Reading an antibody interface with an ArsR family regulator

The target is a bacterial transcriptional regulator of the ArsR family, and the binder is an antibody Fv.

Target sequence: MMDRSQVEKISKALADETRLMIFEAISGKAEMNCGEIVELRGITPATVSHHLKILQEAGLIECHRSGQFVYSSALRNTIKEYTRALSRMARGGKSSSSRRVSMRGH

Starting design: VH: DVQLVESGGGLVQPGGSRKLSCAASGFTFSSYAMHWVRQAPEMGLEWVAYISRSGDTTYYGDTVKGRFTISRDNPKNTLFLQMTSLRSEDTAMYYCARISFKGGSILGGMEYWGQGTSVTVSS VL: NIMLTQSPSSLAVSAGERVTMSCKSTQSLLLEFFEQDVLAWYQQKPGQSPKLLIYWASTRASGVPDRFTGSGSGTDFTLTINSVQPEDLAVYYCHQRYDLSTFGGGTKLEIK

The two are predicted to dock like this:
Amino acid sequence: MMDRSQVEKISKALADETRLMIFEAISGKAEMNCGEIVELRGITPATVSHHLKILQEAGLIECHRSGQFVYSSALRNTIKEYTRALSRMARGGKSSSSRRVSMRGH
Amino acid sequence: DVQLVESGGGLVQPGGSRKLSCAASGFTFSSYAMHWVRQAPEMGLEWVAYISRSGDTTYYGDTVKGRFTISRDNPKNTLFLQMTSLRSEDTAMYYCARISFKGGSILGGMEYWGQGTSVTVSS
Amino acid sequence: NIMLTQSPSSLAVSAGERVTMSCKSTQSLLLEFFEQDVLAWYQQKPGQSPKLLIYWASTRASGVPDRFTGSGSGTDFTLTINSVQPEDLAVYYCHQRYDLSTFGGGTKLEIK
Repeated sequence: MMDRSQVEKISKALADETRLMIFEAISGKAEMNCGEIVELRGITPATVSHHLKILQEAGLIECHRSGQFVYSSALRNTIKEYTRALSRMARGGKSSSSRRVSMRGH
Repeated sequence: DVQLVESGGGLVQPGGSRKLSCAASGFTFSSYAMHWVRQAPEMGLEWVAYISRSGDTTYYGDTVKGRFTISRDNPKNTLFLQMTSLRSEDTAMYYCARISFKGGSILGGMEYWGQGTSVTVSS
Repeated sequence: NIMLTQSPSSLAVSAGERVTMSCKSTQSLLLEFFEQDVLAWYQQKPGQSPKLLIYWASTRASGVPDRFTGSGSGTDFTLTINSVQPEDLAVYYCHQRYDLSTFGGGTKLEIK
């Protein structure tokens, strides 16, 4: 179960326009050659490496080496747990005294 | 057989302008970032400019920033270097170079080079 | 900017000898996520365009003879030629793409 500390870490990792674009690019494929990220944004290898490290440390991506190349894929369970944790926090921020089960007809 | 052929060099007066071209063949030009590198007579290599495969991102060496513009025409497989406000220090052989791998792979170097085109800035 | 300092600036050796030359960077060239140094070596023979020898500090480019070996990491890098051949007469440059692009000043190798 994802605690508040891990929710904060993931939130900070996604709070950058470039990192969000990188995460979306990796998530759009089964796996992505990380060397290509340098060209997709036209930023330096140092900056790309920094962003990828942040995403990896937050548990949003994993990587493996195949020959001379490094590939990344999105860790989809992490993002699922993150969104569920955010939903719980939003529900806990309002009164729930009148609710036992929330059902919508139709 | 990857080929890069530079052209457009020659003699130019100080303060003048010149546009260099690099014709590419033997590979999918639009898949690779490109560089210009120059070498003054009896001197070392100096990086001049970078352009991403789409042309959307460019970077320049400090000595040419504000005076040179790198560009590319992907349908025509051609790389360009527009030079303005030329100085005697810009006298050099100018090479275009392609990176080793598709995209911006950071695993490689500048694997393919043209034979260069010479620019002489003299009055 | 990242500066690369090569040493020695020139040297002369007999064919068959081992040669080492140094390239030192003002900051680390190691990309931590990739676990690789973005450092390359080039050979330029008289009157020719540069030729890529080594990339990622130690990986030989295609067609490069085994006598050429790159080593080092971080800020200190070495190119070694185990048994110098007459055709190795050239200037050797190190090059970084960690941040923008920078060449070292070169090491001129002559054969006695």

The site spans helical residues from Cys34 to Gln56, the loop around Gly42, and strand residues including Cys63, Arg65 and Val70. Target residues have no prefix, while H: and L: mark the binder's heavy and light chains, each numbered sequentially. All structures and binding outcomes here are computed, not measured. Each trial alters the running best, initially the starting design, and is compared with it.

1. What does L:Arg97Val do in CDR-L3? Predicted affinity increases, and this design becomes the running best. Both side chains only graze Pro45, so the benefit may be indirect. In CDR-H2, H:Ser52 now rests against Glu39, and H:Arg53 gains a salt bridge and a backbone hydrogen bond to it, although H:Leu107 leaves Phe69.

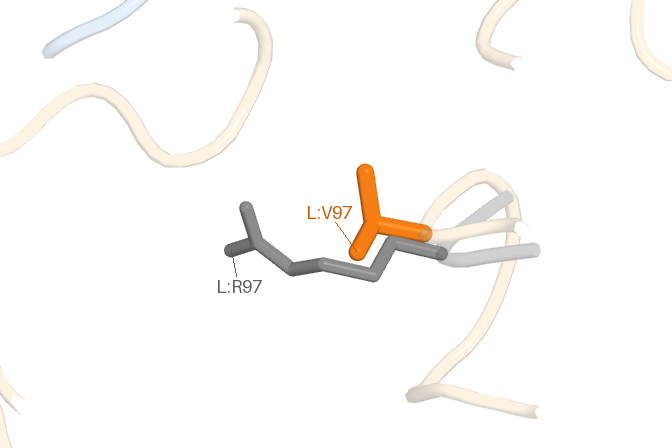
L:Arg97Val, with no target residue near enough to draw; close-ups show old side chains in gray, new ones in orange and target residues in blue. Only one of the repeated predictions is pictured each time, with dashes for its possible hydrogen bonds; the text counts only contacts that most of the models share.

2. How do H:Ser52Tyr and H:Arg53Leu fare together in CDR-H2? The pair is predicted to impair binding. Tyrosine reaches Val38 as well as Glu39, but leucine cannot replace the arginine's salt bridges with Glu36 and Glu39. Losing a positive charge beside two acids is a plausible cause, though neither swap is tested alone.

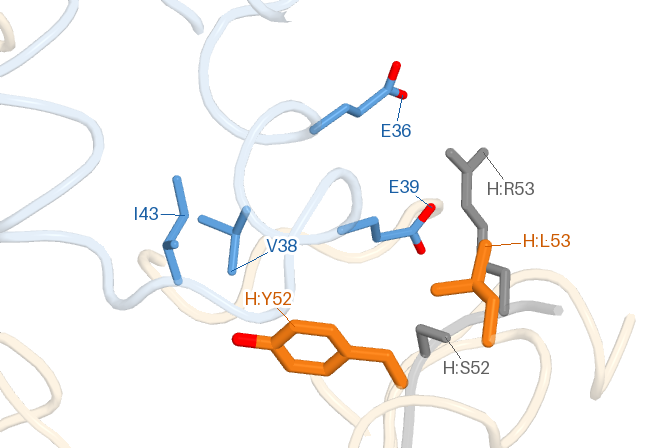
H:Ser52Tyr and H:Arg53Leu with Glu36, Val38, Glu39 and Ile43.

3. What follows from combining H:Phe101Leu, L:Leu31Val, L:Glu35Ala and L:Tyr98Val? The design is predicted to bind worse. All four side chains shrink, and the pose shifts. H:Leu101 loses Phe69, L:Val31 only skims Pro45 and Ser49, and L:Val98 keeps its backbone bond to Ala46 without the packing. L:Ala35 lies against Arg65, Gln68 and Phe69 but gives up the Arg65 salt bridge. No single swap can be blamed.

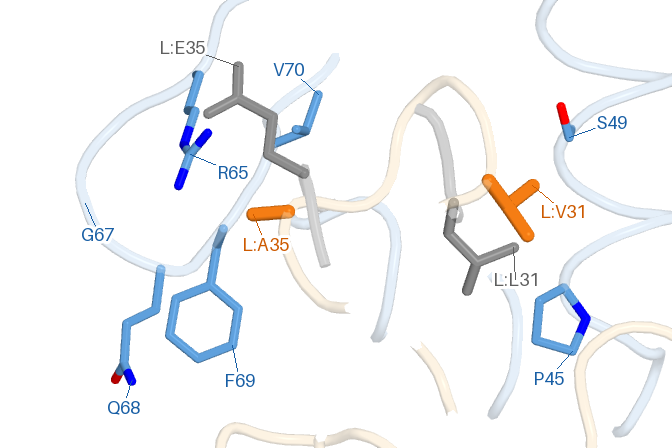
L:Glu35Ala and L:Leu31Val, with the old binder laid onto the new pose, near Pro45, Ser49, Arg65, Gln68 and Phe69.

4. What happens with H:Ser52Asn? It is predicted to be tolerated, with about the same binding, and the running best stays. Asparagine makes less contact with Glu39, and H:Arg53 loses its backbone bond there. Meanwhile CDR-H3 exchanges contacts, with H:Phe101 leaving Phe69 and H:Ser105 moving from Gly35 to Gln68 and Phe69. These gains and losses may balance.

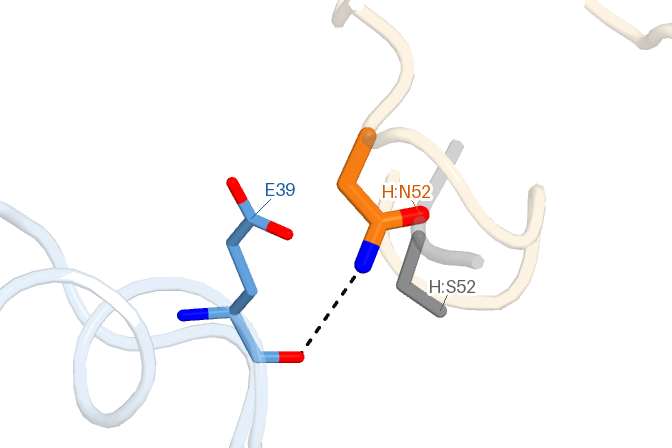
H:Ser52Asn beside Glu39.

5. Where does L:Glu35Tyr in CDR-L1 lead? Predicted affinity decreases. Glutamate forms a salt bridge with Arg65, whereas the uncharged tyrosine hardly reaches it, and neighbouring L:Phe34 loses Gly35. The alanine in trial 3 also breaks this bridge, so both results fit a preference for an acid here.

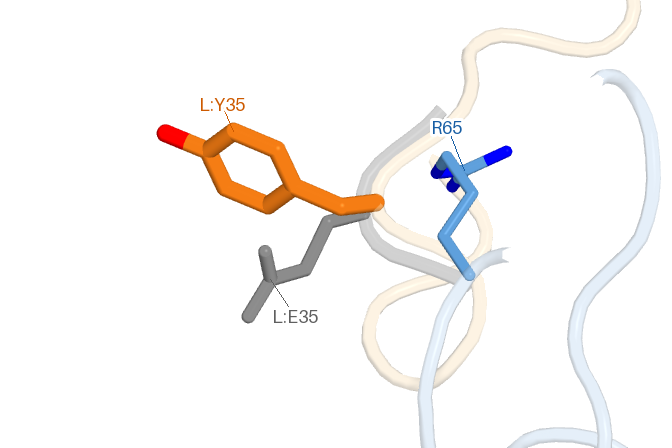
L:Glu35Tyr beside Arg65.

6. What is the effect of L:Leu31Phe, also in CDR-L1? It is predicted to be severely damaging. Leucine sits against Pro45 and Ser49, but with phenylalanine the complex cannot be modelled with confidence, so there are no new contacts to interpret. The rigid ring may be too bulky for a spot that the smaller valine seems to underfill.

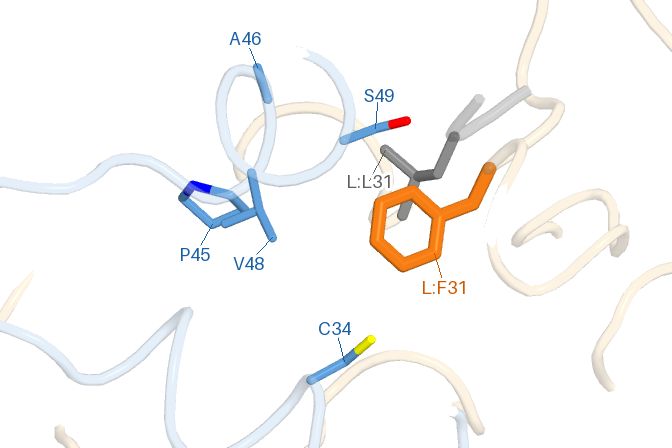
L:Leu31Phe with Cys34, Pro45, Ala46, Val48 and Ser49.

7. How does the binder respond to H:Tyr50His with L:Phe34Leu? It is predicted to bind far worse. H:Tyr50 has only a marginal contact with Glu39, and histidine has no steady one. The bigger contact change is in CDR-L1, where L:Phe34 covers Cys34, Gly35, Ser49, Leu52 and Val70. Leucine keeps just Cys34, Val70 and the backbone bond to Arg65, suggesting that this surface needs a broad ring, though the swaps are not separated.

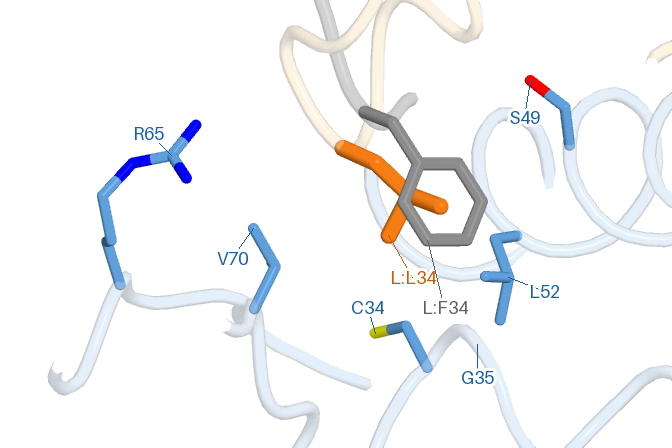
L:Phe34Leu with Cys34, Gly35, Ser49, Leu52, Arg65 and Val70.

8. What about H:Arg53Thr with L:Phe33Glu? Predicted affinity decreases sharply. Threonine hydrogen-bonds to Glu39 but forms neither of the arginine's salt bridges. L:Phe33 lies in a largely nonpolar patch formed by Cys34, Ser49, Leu52, Gln56, Ile61, Cys63 and Val70, while glutamate contacts only Ser49, Leu52 and Lys53. A charged group is costly to bury and would cover such a patch poorly, so either swap could contribute.

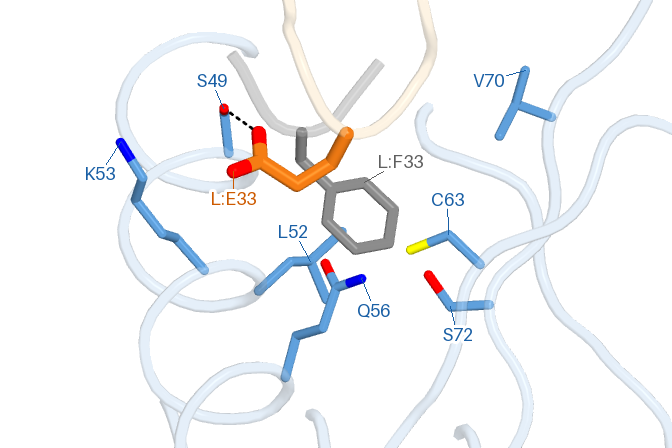
L:Phe33Glu with Ser49, Leu52, Lys53, Gln56, Cys63 and Val70.

9. What comes of pairing H:Gly104Phe in CDR-H3 with L:Phe34Leu? The combination is predicted to impair binding greatly. The new heavy-chain ring settles against Gly35, but L:Leu34 retains only Val70 and its backbone bond to Arg65. As in trial 7, L:Glu32 trades its backbone bond to Ser49 for a salt bridge with Lys53. The repeated pattern points toward L:Phe34Leu without isolating it.

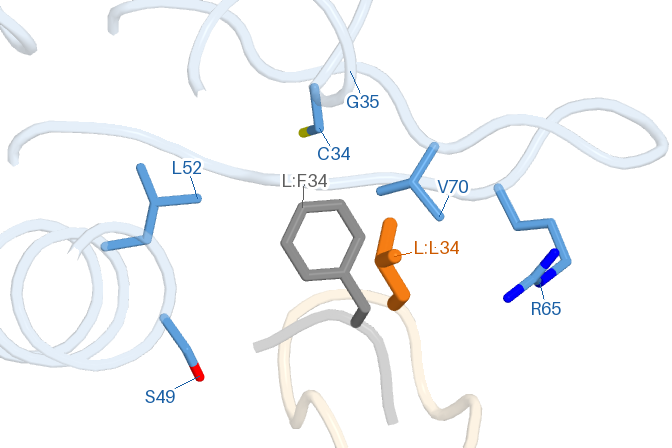
L:Phe34Leu, from the design that also carries H:Gly104Phe, with Cys34, Gly35, Ser49, Leu52, Arg65 and Val70.

10. How does L:Tyr98His play out in CDR-L3? Predicted affinity is essentially unchanged, and the swap is not kept. Histidine preserves both the packing on Ala46 and the backbone-to-backbone hydrogen bond with it. That bond needs no particular side chain, and either flat ring appears able to supply the packing.

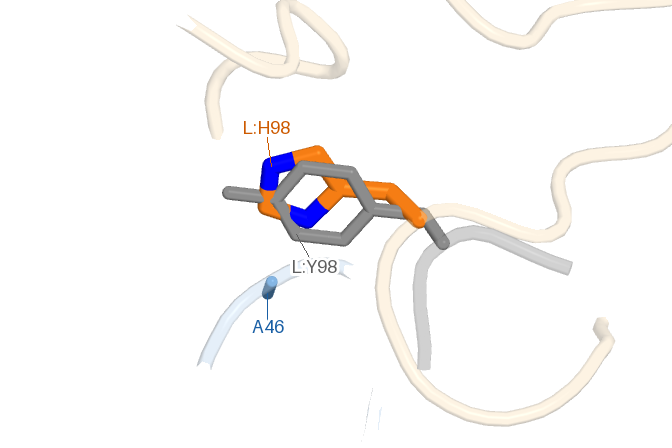
L:Tyr98His beside Ala46.

11. What do H:Thr57Val and L:Leu100Pro bring? Together they are predicted to be advantageous, and both enter the running best. In CDR-H2, valine replaces threonine's hydrogen bond to the Glu39 backbone with packing against that residue. In CDR-L3, leucine only brushes Thr44, and proline has no steady target contact. Nonpolar packing or a stiffer loop might help, but the contacts do not settle which.

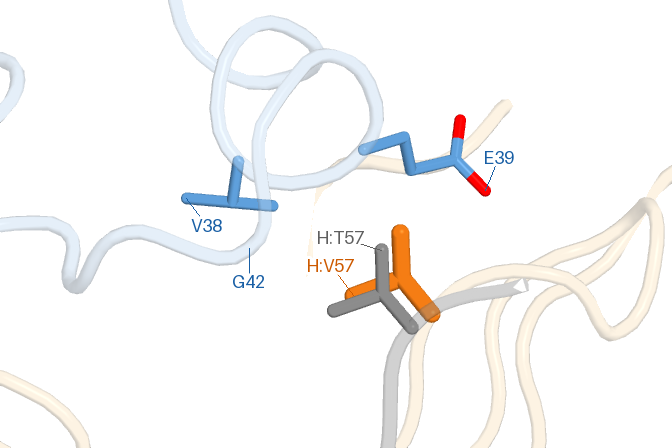
H:Thr57Val with Val38, Glu39 and Gly42.

12. How does CDR-H3 take H:Gly104Pro with H:Ser105His? The design is predicted to bind much worse. In the running best, H:Gly104 makes a backbone hydrogen bond to Glu36. Proline touches Gly35, Glu36, Val38 and Glu39, but it has no amide hydrogen to donate and restricts the loop's shape. Histidine gives up serine's contact with Gly35, and H:Phe101 leaves Phe69. The lost bond and added bulk may both matter.

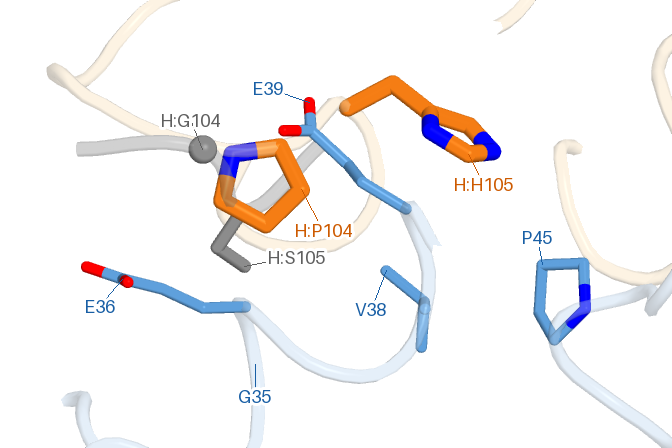
H:Gly104Pro and H:Ser105His with Gly35, Glu36, Val38, Glu39 and Pro45.

13. What does H:Ser105Lys do by itself? It is predicted to be damaging. Lysine leaves Gly35 to hydrogen-bond with Gln68 and lie against Gln68 and Phe69. Meanwhile H:Arg53 loses its salt bridge with Glu36, and H:Ser52 loses Glu39. Taken with the histidine result, this suggests that a small residue suits the position, perhaps because larger ones disturb nearby contacts.

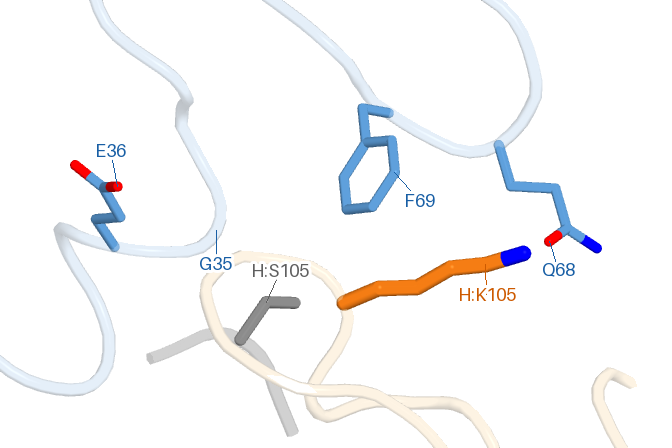
H:Ser105Lys with Gly35, Glu36, Gln68 and Phe69.

14. What results from H:Tyr59Arg in CDR-H2? Predicted affinity decreases. Tyrosine rests on Gly42 and Ile43 and hydrogen-bonds to their backbones. Arginine bonds to the backbones of Val38 and Ile43 but loses the packing and finds no salt bridge, while H:Ile106 leaves Pro45. A long, charged side chain may be a poor match for this target loop.

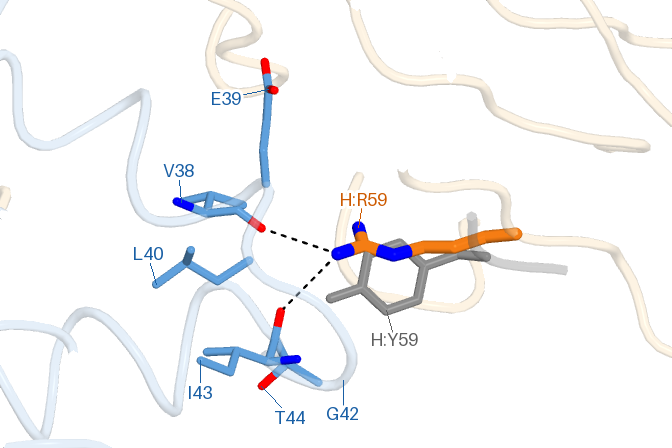
H:Tyr59Arg with Val38, Glu39, Leu40, Gly42, Ile43 and Thr44.

15. How do H:Tyr59Thr, L:Trp56Phe, L:Thr59Asp and L:Tyr98His fare as a set? They are predicted to improve binding, and all four join the running best. H:Thr59 still rests on Gly42, without tyrosine's hydrogen bonds. In CDR-L2, position 56 only grazes Gln68 before and after, and position 59 makes no steady contact. L:His98 holds Ala46 as in trial 10, and L:Gln36 gains a hydrogen bond to the Gln68 backbone. These contacts do not reveal which swap helps.

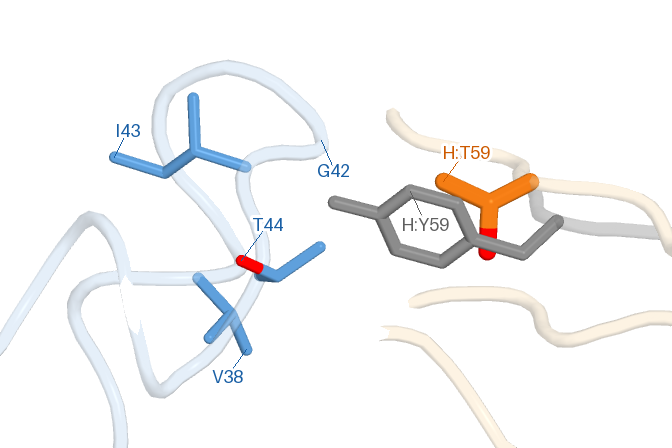
H:Tyr59Thr with Val38, Gly42, Ile43 and Thr44.

16. What is the outcome of H:Arg53Lys with L:Leu31Val? Predicted affinity decreases steeply. Lysine keeps the positive charge yet loses both salt bridges and scarcely meets Glu39. Valine keeps Pro45 but loses Ser49, and H:Gly104 loses its bond to Glu36. Arginine's longer reach and forked tip may be needed to span the two acids, though the valine could share the blame.

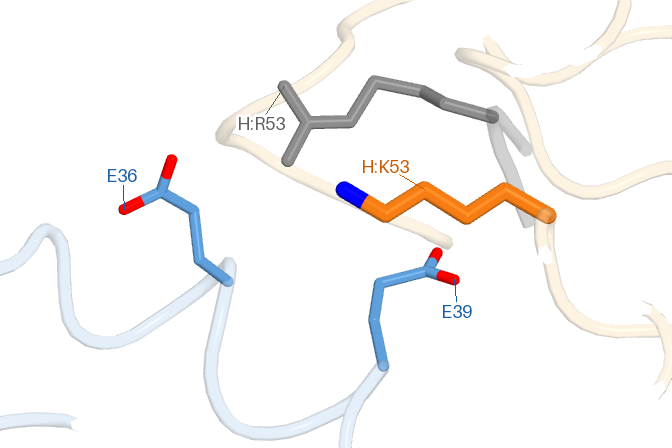
H:Arg53Lys beside Glu36 and Glu39.

The overall best is the design from trial 15, which has a confidently modelled interface and is predicted to bind far better than the start. It carries H:Thr57Val, H:Tyr59Thr, L:Trp56Phe, L:Thr59Asp, L:Arg97Val, L:Tyr98His and L:Leu100Pro.

Final design: VH: DVQLVESGGGLVQPGGSRKLSCAASGFTFSSYAMHWVRQAPEMGLEWVAYISRSGDVTTYGDTVKGRFTISRDNPKNTLFLQMTSLRSEDTAMYYCARISFKGGSILGGMEYWGQGTSVTVSS VL: NIMLTQSPSSLAVSAGERVTMSCKSTQSLLLEFFEQDVLAWYQQKPGQSPKLLIYFASDRASGVPDRFTGSGSGTDFTLTINSVQPEDLAVYYCHQVHDPSTFGGGTKLEIK

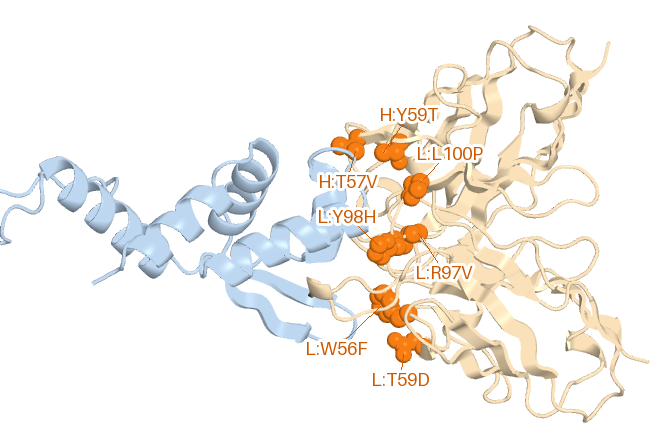
The whole final complex, with the target in pale blue, the binder in pale orange and side chains that differ from the start as orange spheres.

The predictions favor a nonpolar core in CDR-L1, with aromatic rings at L:33 and L:34 covering the patch around Cys34, Leu52 and Val70, and leucine at L:31 against Pro45 and Ser49. On the acidic side of the site, they favor arginine at H:53 for Glu36 and Glu39, and small residues at H:104 and H:105 beside Gly35 and Glu36. Most of these preferences are inferred from combined swaps. Glutamate at L:35 is preferred to tyrosine, although its bridge to Arg65 is not among the final model's contacts.

The edges appear more adaptable, accepting serine or asparagine at H:52 and tyrosine or histidine at L:98. Valine at L:97 is favored over arginine, and compact, uncharged residues at H:57 and H:59 belong to favored combinations. The predictions argue against phenylalanine at L:31, lysine at H:105 and arginine at H:59, and against designs that shrink or charge the paired rings, replace H:Arg53, or put proline at H:104.